# Fitting a helical minibinder to a DUF3870 protein

How does a small helical protein hold on to a surface that is partly greasy and partly polar? That was the problem posed by this DUF3870 domain-containing protein from Desulfovibrionaceae. Its site mixed aromatic rings and small alanines and glycines with polar side chains and exposed backbone, which are costly to bury without a hydrogen-bonding partner.

The target sequence: MSNTSESCILIGGYAQPPKETAANFAYSILSCQLLINKKSHCVVHCHFNTISPLTSEYLNDMIFGYCFDNPIDPLLEKIQSHMYLSITSSVVHALRNAQERFKQIEIPD

The starting minibinder, 68 residues long: SNSPEEIEKALQYLVNNVNNIIEILDIAGHDDPDAIDIVERAIEFLEEHGGDKYQDAIDKLKEALAQQ

Backbone model:
Amino acid sequence: MSNTSESCILIGGYAQPPKETAANFAYSILSCQLLINKKSHCVVHCHFNTISPLTSEYLNDMIFGYCFDNPIDPLLEKIQSHMYLSITSSVVHALRNAQERFKQIEIPD
Amino acid sequence: SNSPEEIEKALQYLVNNVNNIIEILDIAGHDDPDAIDIVERAIEFLEEHGGDKYQDAIDKLKEALAQQ
């Protein structure tokens, strides 16, 4: 275990569910947390609050090492080409939300 | 969609994920109107379709909205 609090920040992201009140609203609720290295801006760990832990572990493997200074679309395309679940679009939205939050953060020295 | 079976599955999903729904408030901020809307819509769905059966989940969500 490294000294995570000295080298990393923790940010979150979530998917905005559709405005309908039908049952699909419930399944569109998804959030994630990303542990990001302060200097490299690269993801060290991530977790998604998916029903199956396998899904979150698979996402962590795919996202590990992605650097937010780079365009995000290649990562999103990688996820979409390897994950064939009903929540895939929510994962994409949660990651875009996390990217927007990262852009707004003034990372301390 | 709108079948009773689909609605019951959605109710169970919300109940099983109350803490994850509350976490959205922590991520976005407890005064973020989009996050509040998500939690309020979950409460409304549970009240409309689940009634007293899901009161514990409803209470947790309402308590989370009341915190600042």
């Amino acid at each position: 275990m490294s000294n995570t609090s000295e080298s990393c920040i923790l940010i979150g992201g979530y998917a905005q569910p559709p405005k309908e009140t039908a049952a699909n609203f419930a399944y569109s609720i998804l959030s994630c947390q990303l542990l990001i290295n302060k200097k490299s801006h690269c993801v060290v760990h991530c977790h998604f609050n998916t029903i199956s832990p396998l899904t979150s572990e698979y996402l962590n493997d795919m996202i590990f090492g992605y650097c937010f200074d780079n365009p995000i679309d290649p990562l999103l395309e990688k996820i979409q080409s390897h994950m064939y679940l009903s929540i895939t679009s929510s994962v994409v939205h949660a990651l875009r939300n996390a990217q927007e939050r990262f852009k707004q953060i003034e990372i301390p020295d | 969609s709108n079948s009773p079976e689909e609605i019951e599955k959605a109710l169970q999903y919300l109940v099983n994920n109350v803490n994850n729904i509350i976490e959205i408030l922590d991520i976005a901020g407890h005064d973020d109107p989009d996050a509040i809307d998500i939690v309020e819509r979950a409460i409304e769905f549970l009240e409309e379709h689940g009634g007293d059966k899901y009161q514990d989940a409803i209470d947790k969500l309402k308590e989370a909205l009341a915190q600042q």

All structures and outcomes here came from computation, and no affinity was measured. The binder began with two helices against the site. Its first ran past target Ala23, Ala26, Ile29, Gln33 and Tyr14, while its second lay against target Pro17, Lys19 and Phe25. Each trial changed the best design so far and was compared with it.

## 1. Ala10Phe/Ala28Gln

The Ala10Phe/Ala28Gln change was predicted to hurt binding badly. In the binder's first helix, Ala10 had rested on target Ala23, and Ala28 on target Tyr14. With both enlarged, no reliable binding arrangement emerged. Crowding was a plausible cause, though it could not be assigned to either position.

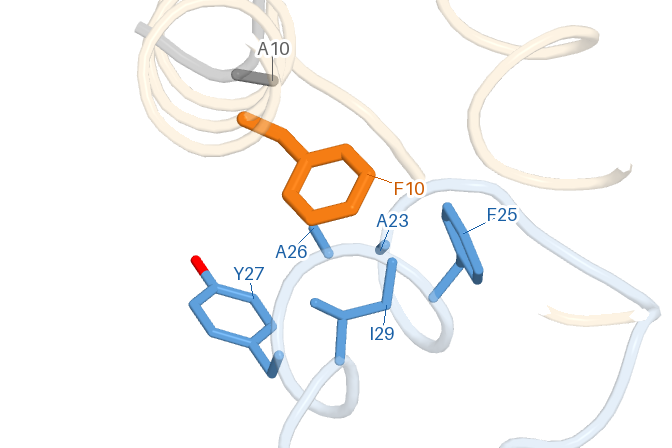
Ala10Phe near target Ala23, Phe25, Ala26 and Tyr27, with the old side chain gray, the new one orange and target residues blue. Dashes in these pictures mark polar contacts in a single prediction; a bond that most other predictions lack is treated as absent in the text.

## 2. Glu23Asp/Ala28Val

After Glu23Asp/Ala28Val, the binder showed a predicted loss in affinity. Its Glu23, also in the first helix, had hydrogen-bonded to target Gln33. Aspartate keeps the charge but shortens the reach, while valine would add branched bulk beside target Tyr14. Either might have mattered, but the complex was too uncertain to inspect.

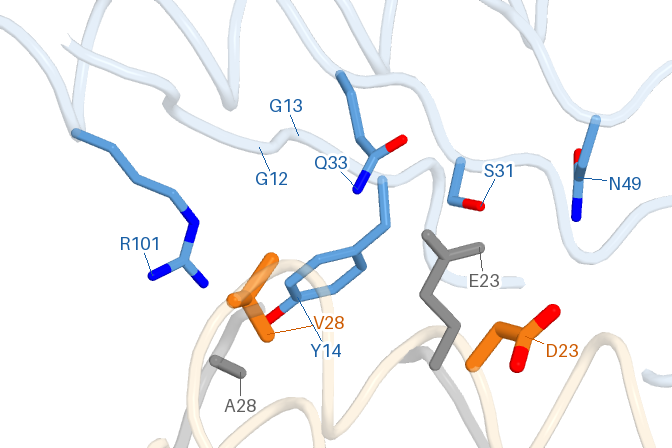
Glu23Asp and Ala28Val, with target Tyr14, Ser31, Gln33, Asn49 and Arg101.

## 3. Asn2Glu/Asn20Val

In the calculations, Asn2Glu/Asn20Val appeared to boost binding greatly. In the binder's opening loop, Asn2 had only grazed target Ala22. Glutamate packed against target Thr21 and Ala22 and hydrogen-bonded to the backbone of Ala22 and Ala23, at the start of a helix, where a negative charge is often welcome.

In the binder's first helix, Val20 kept asparagine's contact with target Asn49 and added nonpolar packing against Ile29 and Leu30. Binder Glu23 also gained a hydrogen bond to target Ser31. The credit could not be divided, and both changes were carried forward.

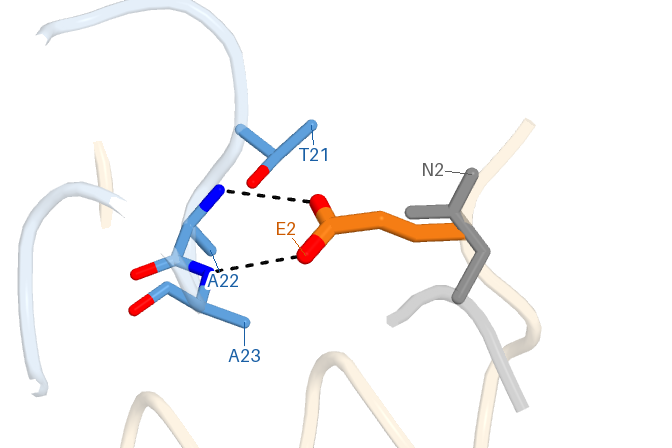
Asn2Glu beside target Thr21, Ala22 and Ala23.

## 4. Val20Ser/Asp32Glu

Modeling suggested that, upon Val20Ser/Asp32Glu, the binder lost affinity. Its Ser20 hydrogen-bonded to target Ser31 and still touched Asn49, but gave up valine's packing on Ile29 and Leu30. Binder loop residue 32 went from brushing target Tyr14 and Arg101 to having no lasting contact. The new hydrogen bonding apparently did not repay what was lost.

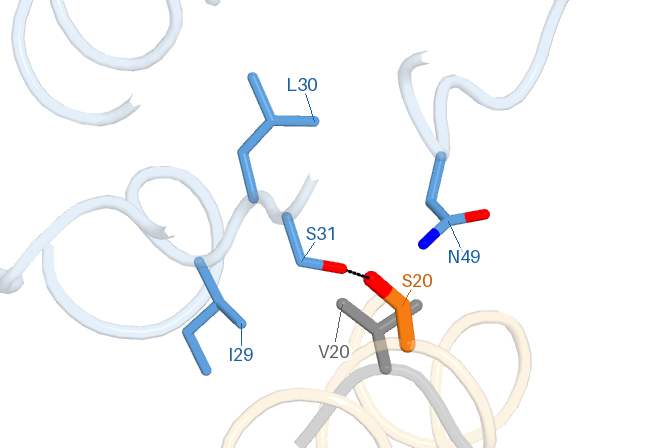
Val20Ser among target Ile29, Leu30, Ser31 and Asn49.

## 5. Lys9Tyr/Ala28Gln

The Lys9Tyr/Ala28Gln change was predicted to weaken binding severely, and it left no dependable model of the complex. Binder Lys9, in the first helix, had scarcely reached target Tyr27, whereas Ala28 had sat against target Tyr14. Every enlargement of position 28 so far had accompanied a loss, suggesting limited room, although another change was always present.

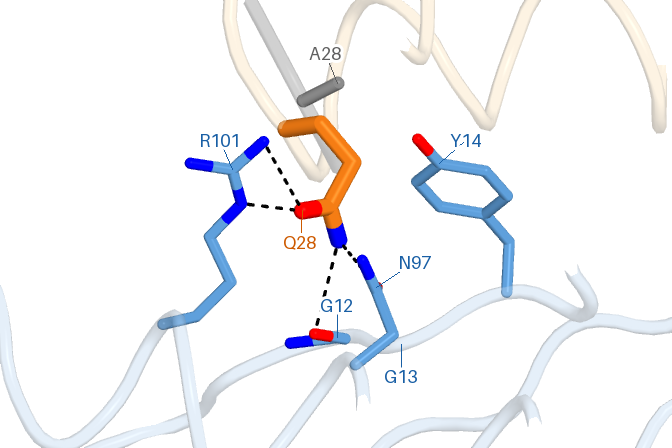
Ala28Gln near target Gly12, Gly13, Tyr14 and Arg101.

## 6. Phe45Ile

After Phe45Ile, the binder showed a predicted gain in affinity. In its second helix, Phe45 had touched target Thr21, Ala22 and Phe25, and isoleucine retained Ala22 and Phe25. Nearby, binder Arg41 traded packing against target Lys19 for a hydrogen bond to its backbone. The more compact hydrophobic side chain may have let this helix settle better. Ile45 was kept.

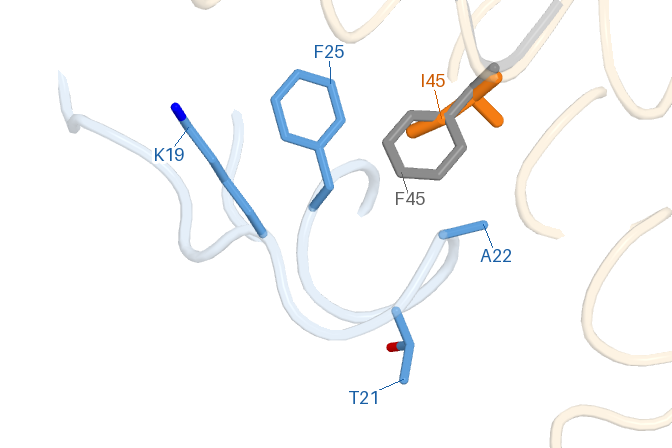
Phe45Ile with target Lys19, Thr21, Ala22 and Phe25.

## 7. Glu23Asp/Ala35Gln

Glu23Asp/Ala35Gln appeared to compromise modeled binding. Binder Glu23 had by now been hydrogen-bonding to target Ser31, Gln33 and Asn49, and aspartate held none of them. In the binder's second helix, position 35 went from grazing target Tyr14 to packing on it and forming a backbone hydrogen bond. The shortened reach at position 23 probably outweighed that addition.

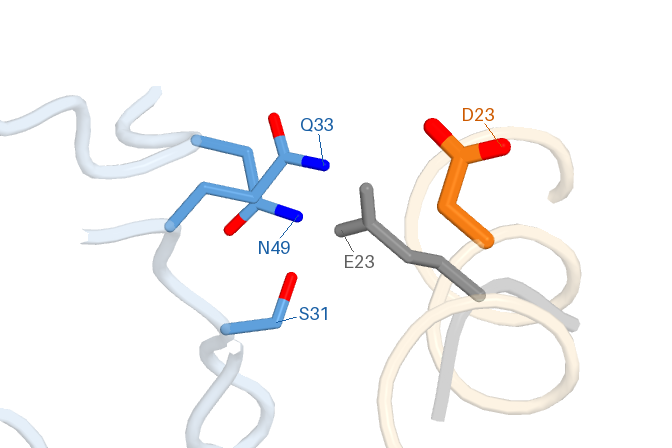
Glu23Asp facing target Ser31, Gln33 and Asn49.

## 8. Ile24Asp/Ile38Trp

Modeling suggested that, upon Ile24Asp/Ile38Trp, the binder lost much of its affinity. These isoleucines, one from each binder helix, had both packed on target Tyr14, with Ile38 also touching Gln16, Pro17 and Phe25. No convincing complex remained. Burying a charge and wedging in a large ring were both plausible causes.

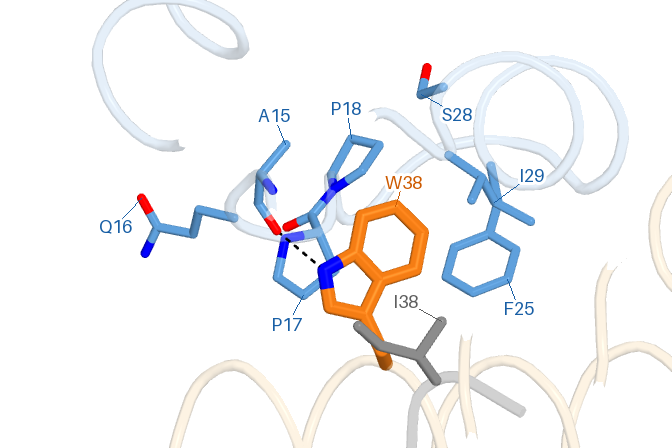
Ile38Trp near target Gln16, Pro17, Phe25 and Ile29.

## 9. Lys9Arg/Ile38Phe

The Lys9Arg/Ile38Phe change was predicted to hurt binding sharply. Binder Arg9, like lysine, hardly touched target Tyr27. Binder Phe38 kept target Pro17 and Phe25 and reached Ile29, but lost Tyr14 and Gln16. Binder Arg41 also lost its bond to the backbone of target Lys19. The contacts pointed toward position 38, where a flat ring seemed a poor substitute for a branched chain.

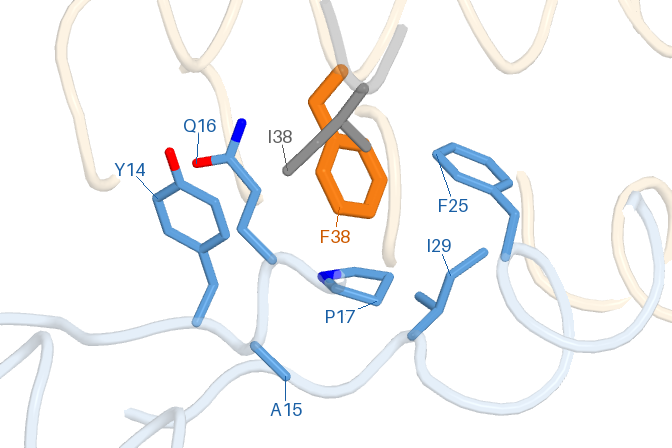
Ile38Phe among target Tyr14, Gln16, Pro17, Phe25 and Ile29.

## 10. Val20Thr/Ala42Ser

After Val20Thr/Ala42Ser, predicted affinity stayed about level. Binder Val20 had been touching target Asn49 in the best design so far, and threonine touched Leu30 instead. In the binder's second helix, Ser42 only brushed target Phe25, on which alanine had packed. Both changes roughly preserved size, which may explain why the added hydroxyls were tolerated. Neither was kept.

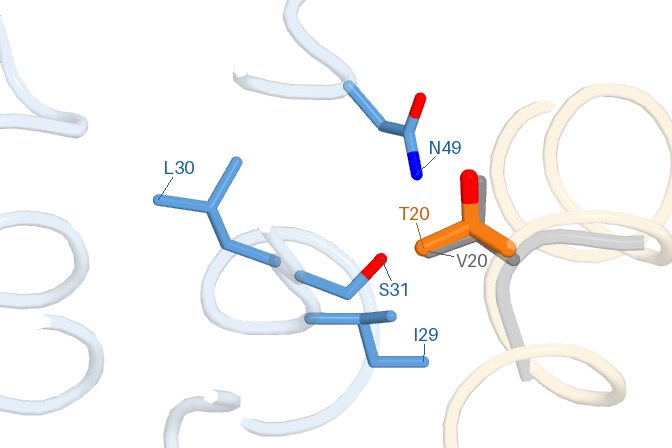
Val20Thr beside target Ile29, Leu30, Ser31 and Asn49.

## 11. Glu23Lys/Ile45Gln

In the calculations, Glu23Lys/Ile45Gln appeared to compromise binding heavily. Binder Lys23, which cannot accept hydrogen bonds through its charged tip, lost glutamate's network and merely grazed target Gln33. Binder Gln45 kept target Ala22 but lost Phe25, and the salt bridge from binder Asp37 to target Lys19 disappeared. Polar and nonpolar contacts had suffered together, so the blame could not be separated.

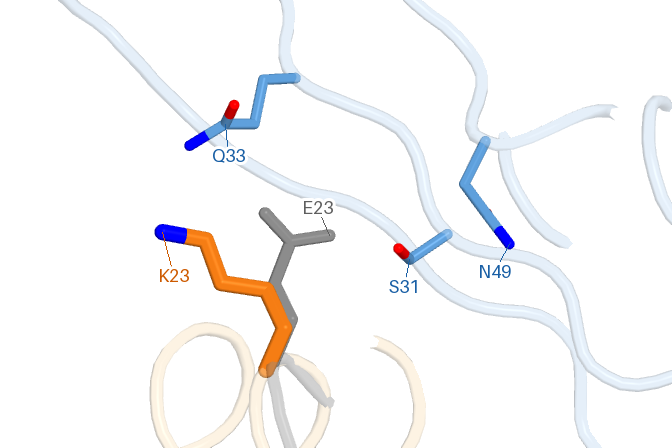
Glu23Lys opposite target Ser31, Gln33 and Asn49.

## 12. Leu14Phe/Ala35Gln

Modeling suggested that, upon Leu14Phe/Ala35Gln, affinity fell steeply, and the binder could no longer be placed with confidence. Its Leu14, in the first helix, had packed on target Phe25 and Ala26, while its Ala35 had just reached target Tyr14. Since Gln35 had been accommodated in trial 7, crowding by the new ring was the likelier explanation.

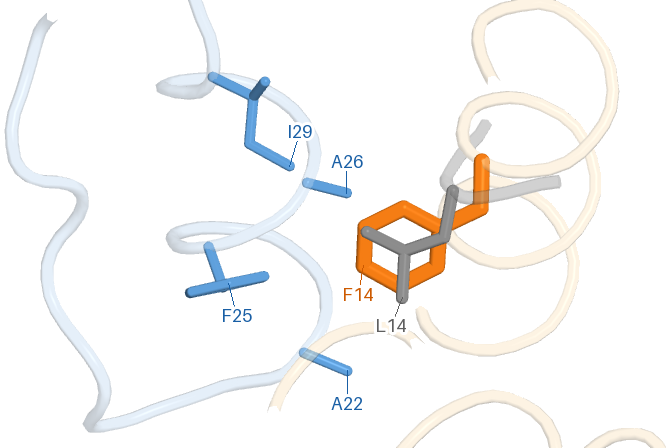
Leu14Phe near target Ala22, Phe25, Ala26 and Ile29.

## 13. Glu44Asp

The Glu44Asp change was predicted to be neutral for binding. Neither side chain at this position in the binder's second helix made a lasting contact with the target, so shortening the acid presumably had little to disturb. Glu44 stayed.

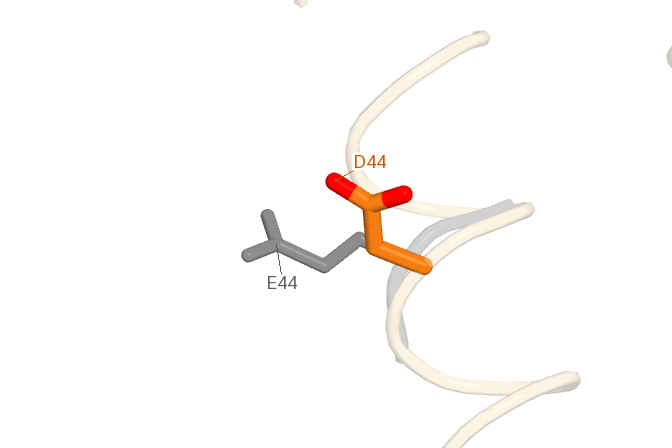
Glu44Asp, with no target residue close enough to be drawn.

## 14. Glu2Tyr/Glu23Leu

After Glu2Tyr/Glu23Leu, the binder showed a large predicted loss in affinity. Its Tyr2 packed on target Thr21 and Ala23 and hydrogen-bonded to Asn24, but lacked glutamate's bonds to the backbone of Ala22 and Ala23. Binder Leu23, unable to hydrogen-bond through its side chain, only skimmed target Ser31 and Asn49. Bulk apparently could not replace the lost carboxylates.

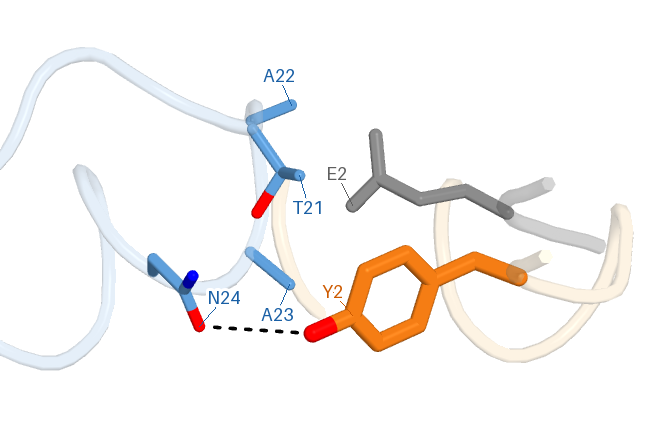
Glu2Tyr beside target Thr21, Ala22, Ala23 and Asn24.

## 15. Ile45Ala

Ile45Ala appeared to compromise modeled binding severely. The binder's isoleucine had packed on target Ala22 and Phe25, and alanine held neither. Binder Arg41 shifted its backbone hydrogen bonding from target Lys19 to Pro17 and Pro18. Together with trial 6, this suggested a preferred size at position 45: smaller than phenylalanine, yet large enough to reach the target.

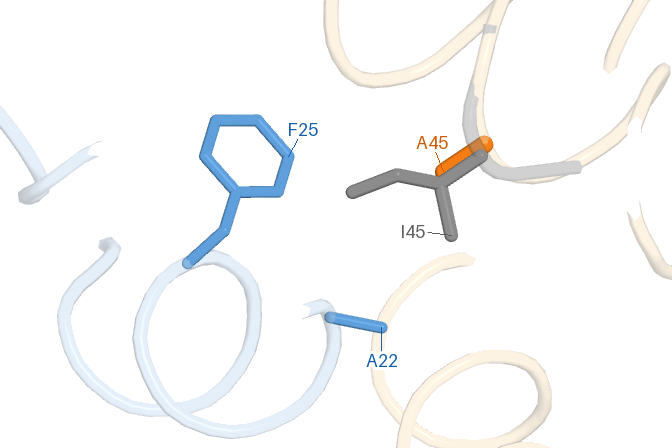
Ile45Ala facing target Ala22 and Phe25.

## 16. Lys9Ala/Ala28Gly

Modeling suggested that, upon Lys9Ala/Ala28Gly, the binder gained affinity. Its position 9 remained barely in touch with target Tyr27, and Gly28 gave up alanine's packing on target Tyr14. However, binder Asp32 and the backbone of Ala35 now hydrogen-bonded to that tyrosine, and binder Val20 regained target Ile29. Removing a methyl group may have allowed a closer approach, though neither change was tested alone. Both were carried forward.

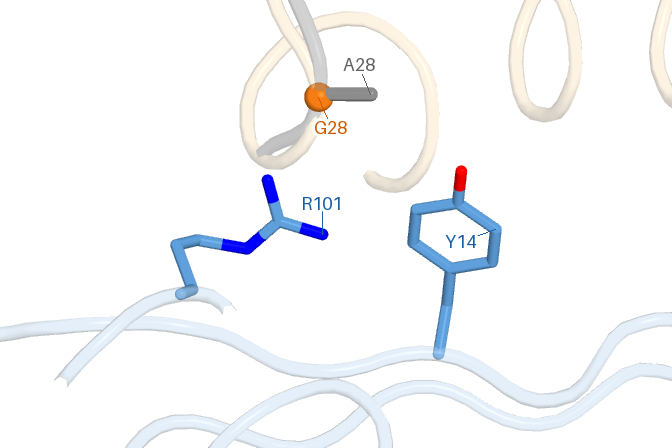
Ala28Gly next to target Tyr14 and Arg101.

## 17. Glu2Asp/Glu23Arg

The Glu2Asp/Glu23Arg change was predicted to hurt binding. Binder Asp2 preserved the hydrogen bonds to the backbone of target Ala22 and Ala23, though it stopped packing on Ala22. Binder Arg23 lost glutamate's network and only brushed target Ser31 and Gln33, making it the likelier source of the loss.

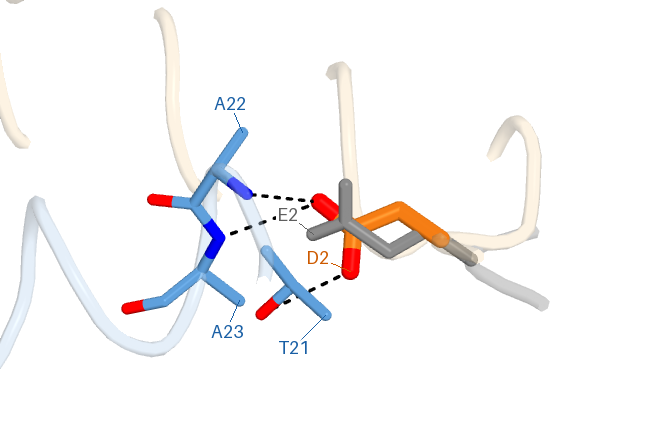
Glu2Asp with target Thr21, Ala22 and Ala23.

## What this target wanted from a binder

The best design overall came from trial 16 and carried Asn2Glu/Lys9Ala/Asn20Val/Ala28Gly/Phe45Ile. It was predicted to bind far better than the start, with a confidently modeled interface.

Its sequence: SESPEEIEAALQYLVNNVNVIIEILDIGGHDDPDAIDIVERAIEILEEHGGDKYQDAIDKLKEALAQQ

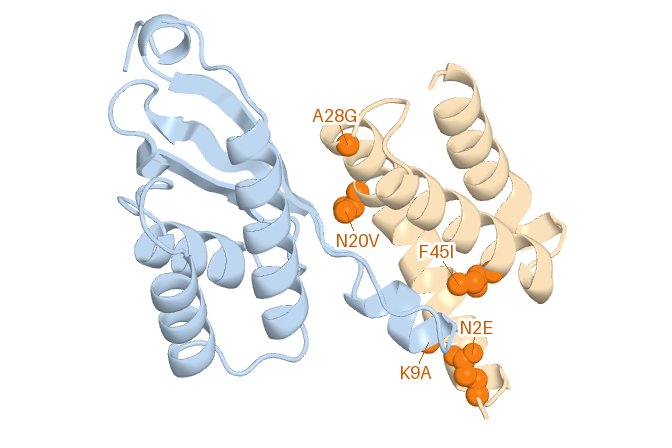
The final complex, with the target pale blue, the binder pale orange and side chains that differ from the start as orange spheres.

The predictions favored moderately sized hydrophobic side chains around the target's aromatic rings. Binder Leu14, Ile38, Ala42 and Ile45 gathered around target Phe25, while binder Ile24, Ile27 and Ile38 met target Tyr14. Binder Val20 and Ile21 covered target Ile29. The evidence was cleanest at binder position 45, where isoleucine outperformed both phenylalanine and alanine.

They also favored well-placed carboxylates. Binder Glu23 reached target Ser31, Gln33 and Asn49, and every design that replaced it fared worse, though always alongside another change. An acid at binder position 2 engaged the backbone of target Ala22 and Ala23. Binder Asp37 and Arg41 added polar contacts with target Lys19.

Finally, the predictions favored small residues at close approaches: binder Ala10 against target Ala22 and Ala23, and binder Gly28 beside target Tyr14. With the caution that these lessons came from paired changes, they argued against aromatic rings at binder positions 10, 14 and 38, a charge at 24, and anything larger than alanine at 28.